A tryptophan on a helix of the target, a peptidylprolyl isomerase from the TACK group of archaea, marked the site addressed by a 64-residue minibinder. Beside it lay a hydrophobic pocket, flanked by arginines and glycine-rich loops.

Target sequence: MSTKYGNIVIKFRDDVAPKTVANFEKLAKSGFYDGTIFHRIMPGFVIQGGDPNTKSGSRDTWGTGDAGYTIPPEFSNLKHTKYMVSMARGSDINSASSQFFIVLGDAPWLDGKYTIFGEVISGQDIVDKIASIKTDSSTNQPLDPNEARMDKVAIQSSGTQSPTATNTSSSVIGIK

Starting binder sequence: MVKFSEKTRRMLRFNLRGQGVLYIERDDFAQFAHSVLGYTEEEAEQVADQFAEMVAEYKRELAQ

The two are predicted to dock like this:
């Protein structure tokens, strides 16, 4: 299969965020993230995804979806620098659920206040391409959601060299 | 006094709904405004106060 974007590979930081990583793995293995969109694209800041409403809901619901439960924060001394992966949340620090973001530029004001659980180790150029997608200026949503779709989010154990990505745009692969 | 454009206000209000990355303190928003939104440091301080009011209003709406 040939894709325009390819694979984004994330190394998990379960050393600092074990519950957050376990939750992401559970959701990924169940297909929860498959077909979701990076629905909020703010160049120089973040790209945010992981909302199940982006698969079947109207655009006005994008950003409000979750997994039906929350997880506790796992704040650490890691810094929100480019290509770090962190959990989105609401006003309650205990409200993180399924939505996550990839950092596009240093954001020290997030440090110790959002849970970093991974870092992009391959496919940084794909993250940058997604970050350049044209957006609606009043919502930061991609104008063409297919350009920002995560066709597959898979988990790869350290002994496995062949990702199961079979999509036509991009995949996210978590590696322990 | 610097104010958010109406477009920026709509964008911020939309992106406060649900899950996100804008649940940050007033001083943190000033850093965000300077670094990401392109305001000068002085402008960022002024709009940070406006953002804090916007968040407070949103929280009151949720409590109703």
């Amino acid at each position: 299969m040939s894709t325009k974007y390819g694979n984004i590979v994330i190394k998990f930081r379960d050393d600092v965020a074990p519950k957050t990583v376990a939750n992401f793995e559970k959701l990924a293995k169940s297909g929860f993230y498959d077909g979701t969109i990076f629905h909020r694209i703010m160049p120089g800041f973040v790209i945010q995804g992981g909302d199940p409403n982006t698969k079947s809901g109207s655009r006005d619901t994008w950003g409000t979806g979750d997994a039906g439960y929350t997880i506790p924060p796992e704040f650490s001394n890691l810094k929100h620098t480019k290509y770090m992966v962190s959990m989105a949340r609401g006003s309650d620090i205990n409200s993180a659920s399924s939505q996550f973001f990839i950092v596009l530029g240093d954001a020290p004001w997030l440090d110790g206040k959002y849970t970093i659980f991974g870092e992009v180790i391959s496919g940084q150029d794909i993250v940058d391409k997604i970050a350049s997608i044209k957006t609606d200026s009043s919502t930061n949503q991609p104008l063409d959601p297919n350009e920002a779709r995560m066709d597959k989010v898979a988990i790869q154990s350290s002994g496995t060299q062949s990702p199961t990505a079979t999509n036509t745009s991009s995949s996210v692969i978590g590696i322990k | 006094m610097v104010k958010f454009s109406e477009k920026t206000r709509r964008m911020l209000r939309f992106n406060l709904r649900g899950q996100g990355v804008l649940y940050i303190e007033r001083d943190d928003f000033a850093q965000f405004a300077h670094s990401v939104l392109g305001y000068t440091e002085e402008e960022a301080e002024q709009v940070a106060d406006q953002f804090a009011e916007m968040v407070a209003e949103y929280k009151r709406e949720l409590a109703q």

All structures and effects on binding were computed, not measured. In the starting model, the binder's second helix lay against target Trp109, and its first helix met target Arg40 and the loop from Ser138 to Gln141. The connecting loop placed binder Val21 in the pocket formed by target Phe45, Phe101 and Leu110. Each mutant was made from, and compared with, the best sequence so far, termed the working design.

The first mutant was Gln19Asp/Phe32Trp. Binder Gln19 had hydrogen-bonded through its backbone to target Arg40, Gln48 and Gly63 while resting against Arg89 and Gln99; binder Phe32 had touched target Met42, Phe45 and Trp109. With both mutations introduced, binding was predicted to weaken greatly. The binder could not be placed reliably, so no new contacts could be assigned. Either a charge in the loop or a bulkier ring in the helix may have been responsible.

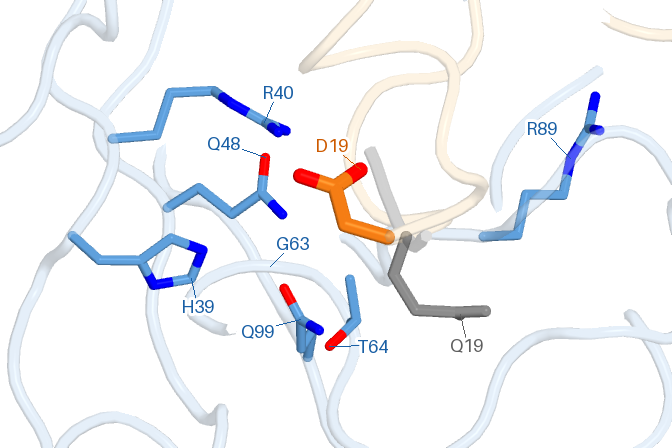
Gln19Asp overlaid on the working design's pose near target Arg40, Gln48 and Arg89, with the old side chain gray, the new one orange and target residues blue. Here and below, any dashes link polar atoms that lie close in one sampled model; the discussion ignores those that don't recur across predictions.

Ile24Val shortened a binder loop residue that had leaned on target Trp109. This variant was expected to bind more tightly than the starting sequence and became the working design. Val24 only grazed target Trp109, Leu110 and Tyr114, and binder Tyr23 lost contact with target Arg89. The contacts did not explain the gain, although a smaller side chain may have let the loop settle more easily.

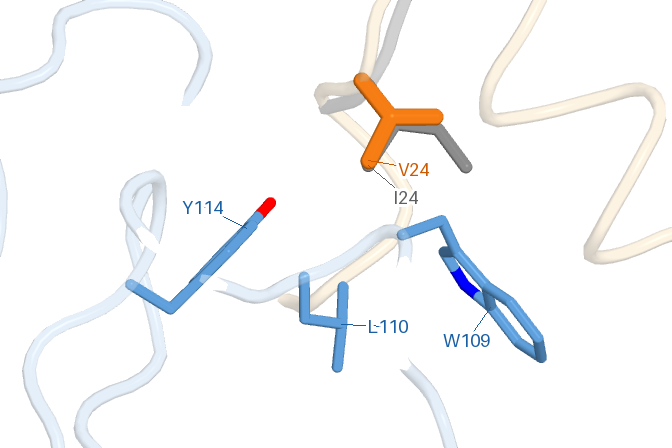
Ile24Val beside target Trp109, Leu110 and Tyr114.

In Phe4Leu/Tyr23His, binder Phe4 had made no lasting contact, whereas Tyr23 had lain against target Gly90 and Ser91, its backbone hydrogen-bonded to target Tyr114. The pair raised predicted affinity substantially and was carried forward with Val24. His23 kept those contacts and added a hydrogen bond to the backbone of target Ser91, while Leu4 found no consistent partner. A compact polar ring plausibly suited this exposed backbone, but the two mutations were never separated.

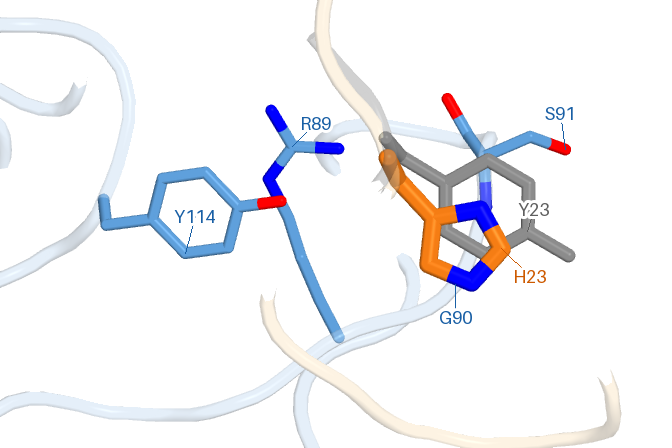
Tyr23His with target Arg89, Gly90, Ser91 and Tyr114.

Asn15Tyr/Gln19Leu replaced two binder amides. Asn15 had hydrogen-bonded to target Arg40, Asn140 and the backbone of Thr139, and Gln19 had rested on target Arg89 and Gln99. In the model, the combination strongly disfavored binding. Leu19 reproduced the glutamine's contacts, but Tyr15 merely lay against Arg40, without the asparagine's hydrogen bonds. Binder His23 also lost its bond to target Ser91, while binder Leu22 reached target Phe45. Loss of the polar network at position 15 seemed the likelier cause.

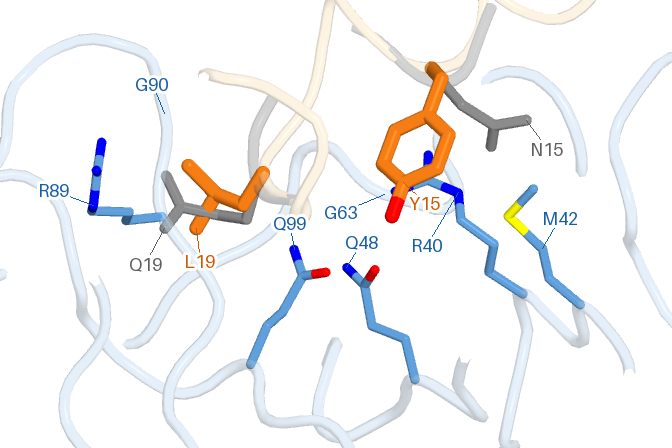
Asn15Tyr and Gln19Leu among target Arg40, Met42, Gln48, Arg89 and Gln99.

Gly20Ala/Ser35Pro altered a binder glycine paired backbone to backbone with target Arg89 and a serine that touched target Trp109. Once these were introduced, the computed interaction weakened sharply. Both contacts survived, and binder Gln19 gained a hydrogen bond to the backbone of target Ser95, so the contacts offered no explanation. Backbone strain was possible at either position, since proline disrupts helices and alanine disfavors some conformations open to glycine.

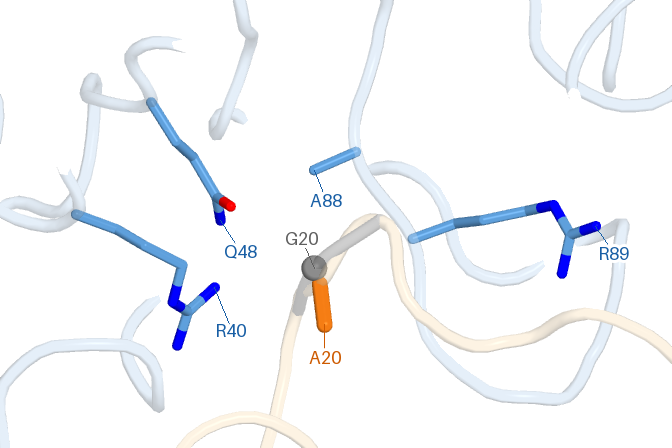
Gly20Ala near target Arg40, Gln48, Ala88 and Arg89.

Val21Leu/Ser35Asn changed the binder valine seated among target Phe45, Phe101 and Leu110, together with the serine beside target Trp109. With this pair present, binding was predicted to deteriorate severely, and no dependable bound arrangement emerged. Leucine may have been too long for the pocket, although asparagine, a poor helix former, could also have contributed.

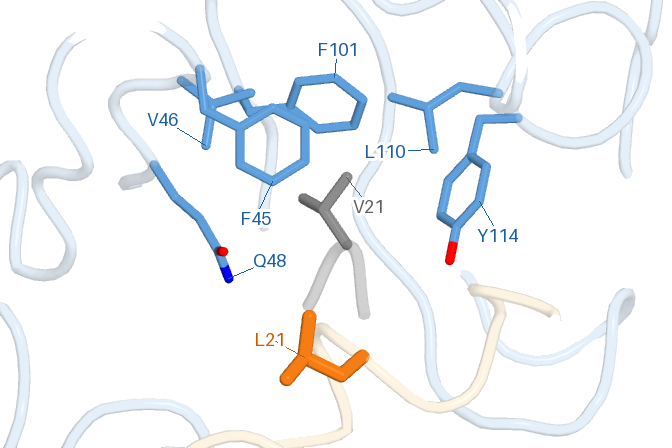
Val21Leu overlaid on the working design's pose among target Phe45, Val46, Phe101 and Leu110.

In Phe32Ile/Lys59Gln, binder Phe32 had contacted target Phe45 and Trp109, and binder Lys59, on the third helix, had just brushed target Ser91. The variant was expected to bind far less tightly than the working design. Ile32 still touched both aromatic residues, and Gln59 hydrogen-bonded to Ser91. However, binder Asn15 lost its bond to target Asn140, and binder Val21 and Asp28 no longer packed against target Leu110 and Lys113, respectively. The flat phenyl ring may have set the helix in a position that a branched side chain could not maintain.

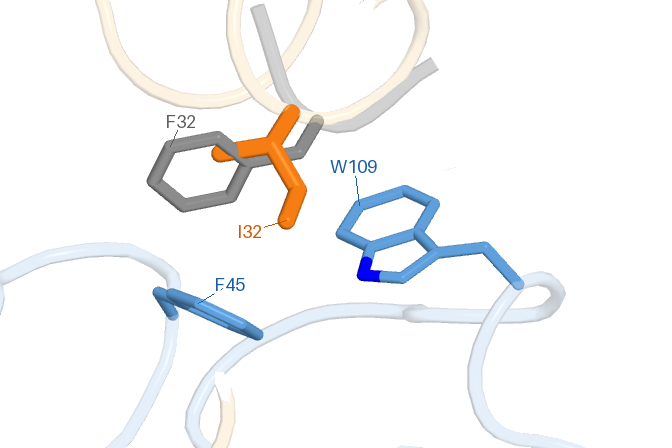
Phe32Ile against target Phe45 and Trp109.

Phe14Arg/Gln19Phe exchanged the binder ring lying on target Thr139 and the glutamine beside target Arg89 and Gln99. Together they lowered predicted affinity. Arg14 stayed on Thr139 and hydrogen-bonded to the backbone of target Arg59, while Phe19 kept the glutamine's contacts and extended over target Thr64, Gly65 and Asp66. Binder Lys7 and Val21 also gained contacts, but binder Asn15 lost its bonds to target Thr139 and Asn140. A disturbance of the first helix may have outweighed the additions.

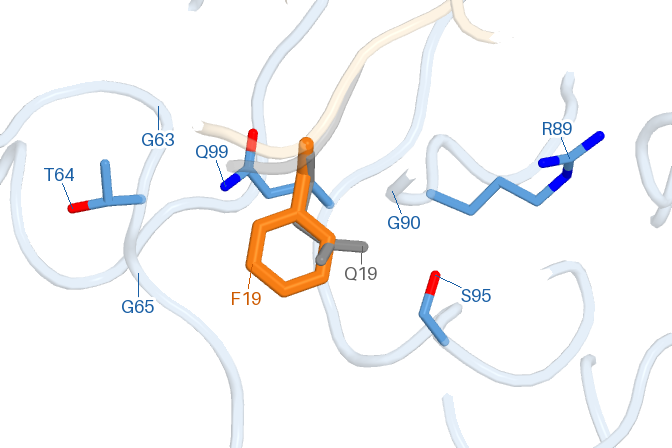
Gln19Phe with target Gly63, Thr64, Gly65, Arg89 and Gln99.

Asp28Ala acted on a binder residue that touched target Trp109 and formed a salt bridge with target Lys113. This single mutation heavily disfavored modelled binding. Ala28 still reached the tryptophan but no longer engaged the lysine. Farther away, binder Asn15 lost its bond to target Thr139, and binder Val21 parted from target Leu110. The charge pair probably helped to hold the second helix in register, which a methyl group could not do.

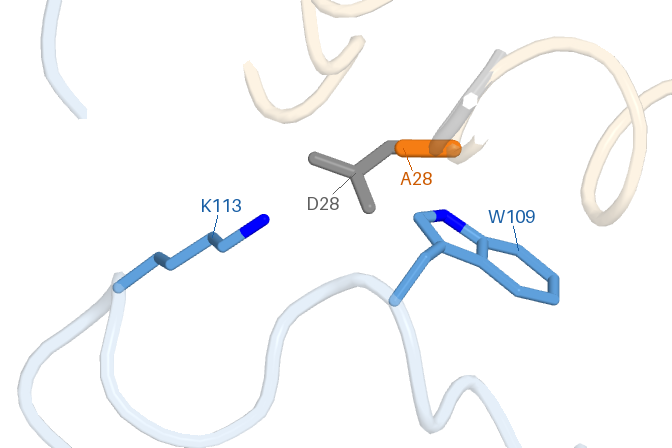
Asp28Ala beside target Trp109 and Lys113.

His23Arg/Val36Ala replaced the binder histidine bonded to target Ser91 and a valine that lay against target Phe45 and Trp109. Once both were in place, the predicted interaction became much weaker, and the position of the binder was too uncertain for contacts to be read. Arginine may have fitted poorly against the target loop, or alanine may have left the aromatic pair insufficiently covered.

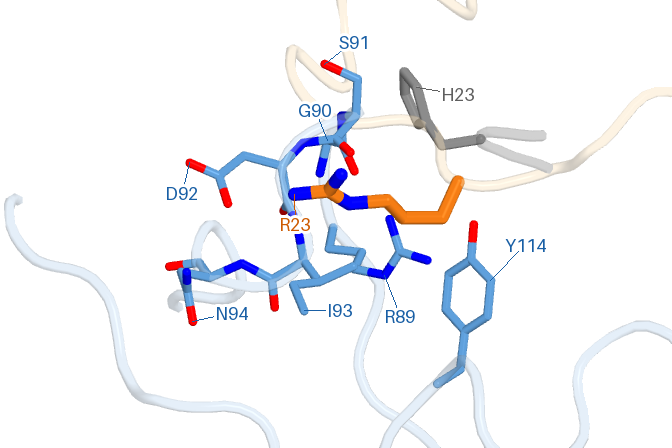
His23Arg overlaid on the working design's pose near target Arg89 to Asn94 and Tyr114.

Arg17Asn/Gly18His changed adjacent binder loop residues. Arg17 had hydrogen-bonded to the backbone of target Asp60 and rested on Thr64, while Gly18 had skimmed target Gly63, Thr64, Arg89 and Gly90. With the two introduced, binding was predicted to fall steeply. His18 pressed against Gly63 and Thr64, but Asn17 had no stable partner. Binder Asn15 lost its bonds to target Thr139 and Asn140, and the backbone of binder Gln19 released target Arg40. Asparagine was probably too short to replace arginine, and histidine may have crowded the loop.

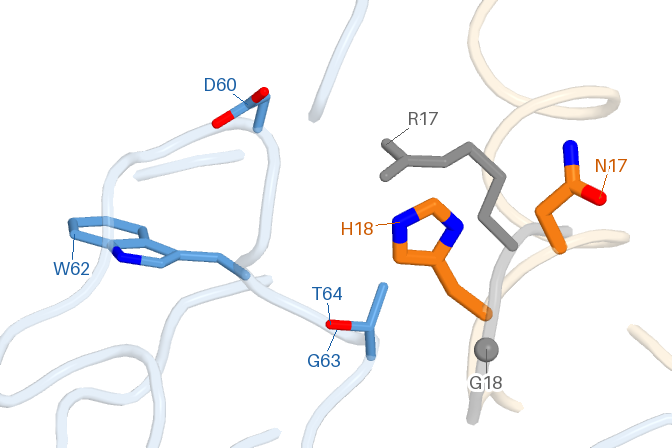
Arg17Asn and Gly18His with target Asp60, Trp62, Gly63 and Thr64.

Val21Ser put a hydroxyl at the binder position enclosed by target Phe45, Phe101 and Leu110. This mutant was expected to bind much less tightly than the working design. Ser21 gave up the pocket, instead touching target Gly90 and pairing backbones with target Arg89. Binder Gln19 gained a bond to target Ser95 but lost that to Arg40, and binder Asn15 lost its bonds to target Thr139 and Asn140. The nonpolar pocket presumably offered little to a small polar side chain, leaving the loop without its anchor.

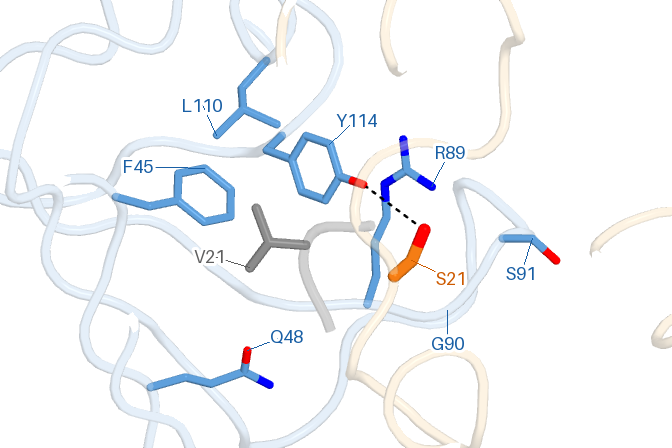
Val21Ser among target Phe45, Arg89, Gly90, Leu110 and Tyr114.

Gln31Ala trimmed a residue of the binder's second helix that lay on target Trp109. Its computed influence on binding was roughly neutral, and the working design was retained. Ala31 still touched the tryptophan, suggesting that the glutamine's amide contributed little. Binder Asn15 lost its bond to target Asn140, so that bond alone appeared dispensable.

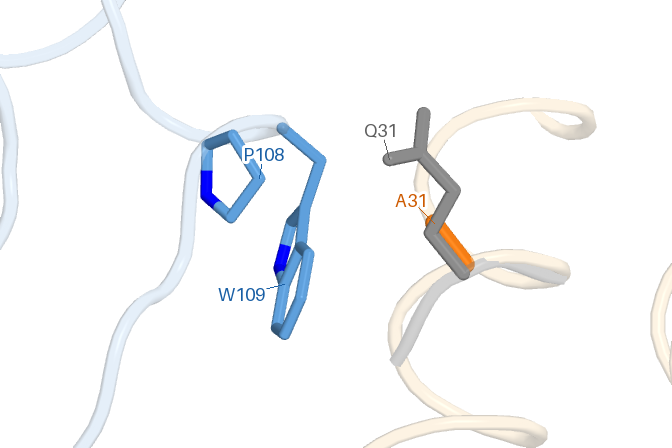
Gln31Ala next to target Pro108 and Trp109.

Gly18Asp added a carboxylate where the binder loop had passed lightly over target Gly63, Thor64, Arg89 and Gly90. Once it was introduced, the modelled interaction weakened greatly. Asp18 formed a salt bridge with target Arg40 and touched Gly63, while binder Asn15 lost its bond to target Thr139. As with histidine, new contacts here accompanied a poorer result, suggesting that the loop needed the small size or flexibility of glycine.

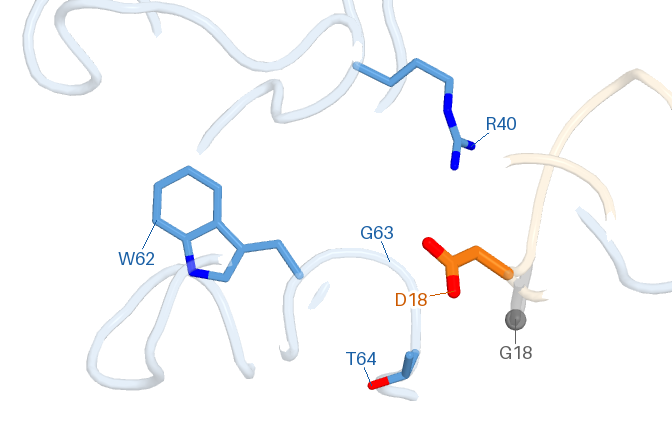
Gly18Asp with target Arg40, Trp62, Gly63 and Thr64.

In Phe14Thr/Ser35Met, the original binder residues had contacted target Thr139 and Trp109, respectively. With both replaced, binding was predicted to weaken. Thr14 left Thr139 and scarcely reached target Arg40, whereas Met35 covered target Pro108 as well as Trp109. Binder Val21 and Leu22 gained contacts around the pocket, but binder Lys7 lost its bond to target Ser137, as did binder Asn15 with target Thr139 and Asn140. Both mutants lacking Phe14 thus loosened Asn15, hinting that the ring steadied the first helix, although neither tested it alone.

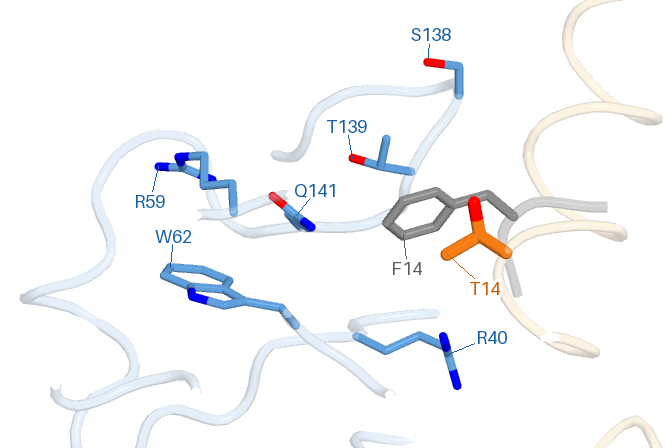
Phe14Thr near target Arg40, Arg59, Trp62, Thr139 and Gln141.

Gln19Phe was then made by itself, at the binder position that rested on target Arg89 and Gln99. The variant was expected to bind about as well as the working design and was not adopted. Phe19 preserved the backbone bonds to target Arg40, Gln48 and Gly63 and additionally covered Thr64, Gly65 and Asp66, to no evident benefit. This position seemed to act mainly through its backbone, though tolerance of aspartate remained doubtful. The result also implicated Phe14Arg in the earlier decline of Phe14Arg/Gln19Phe.

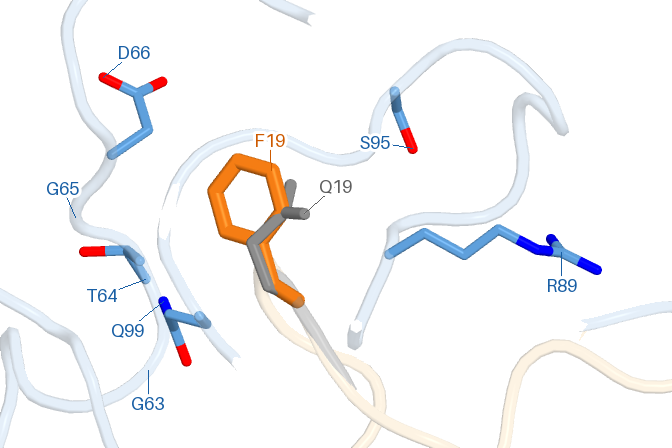
Gln19Phe alongside target Gly63 to Asp66, Arg89 and Gln99.

Val21Phe placed an aromatic ring where the binder's valine had met target Phe45, Phe101 and Leu110. It lowered predicted affinity drastically. Phe21 lay against target Arg40, Met42 and Phe45 and no longer reached Phe101 or Leu110. Binder Asn15 lost its bond to target Thr139, and binder Asp28 its packing against target Lys113. The ring was apparently too large to sit where valine had.

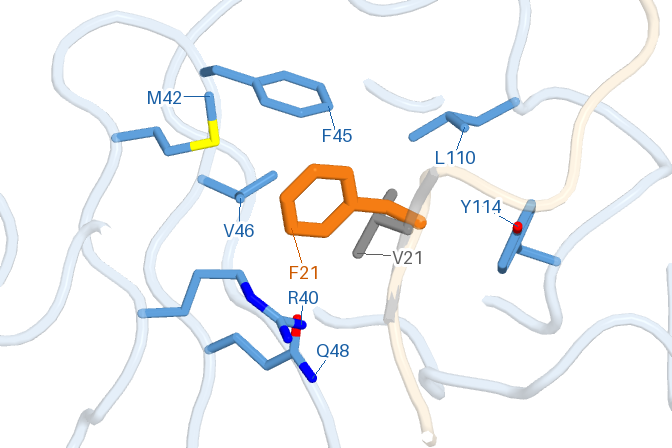
Val21Phe among target Arg40, Met42, Phe45 and Leu110.

The best design overall was Phe4Leu/Tyr23His/Ile24Val, which had a confidently modelled interface and was predicted to bind far better than the starting binder.

Final binder sequence: MVKLSEKTRRMLRFNLRGQGVLHVERDDFAQFAHSVLGYTEEEAEQVADQFAEMVAEYKRELAQ

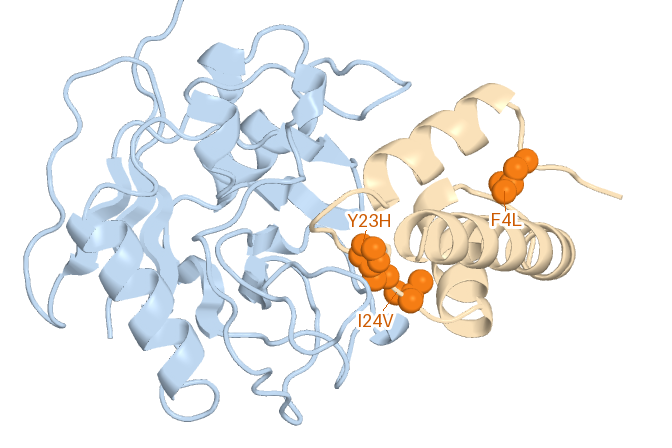
The final complex, with the target pale blue, the binder pale orange and the side chains that differ from the start as orange spheres.

Taken together, the predictions favored a binder whose loop set a small, branched hydrophobic residue, Val21, among target Phe45, Phe101 and Leu110, and whose second helix offered an acidic residue, Asp28, to target Lys113. Single mutations supported both features, as well as glycine at binder position 18 and valine over isoleucine at 24. Binder positions 19 and 20 supplied backbone hydrogen bonds, with either glutamine or phenylalanine acceptable at 19, and position 31 tolerated alanine.

On the less direct evidence of paired mutations, the predictions favored a compact polar ring at binder position 23 beside target Ser91, a small amide at 15 between target Arg40 and Thr139, an aromatic ring at 14, and a long hydrogen-bond donor at 17 reaching target Asp60. They likewise favored keeping binder Gly20, and the hydrophobic Phe32 and Val36 against target Phe45 and Trp109. They argued against polar or bulky residues at binder position 21, side chains at 18, removal of the charge at 28 and, probably, proline in the second helix. Extra contacts brought no predicted gain when they came at the expense of the pocket or of the first helix's hold on the target.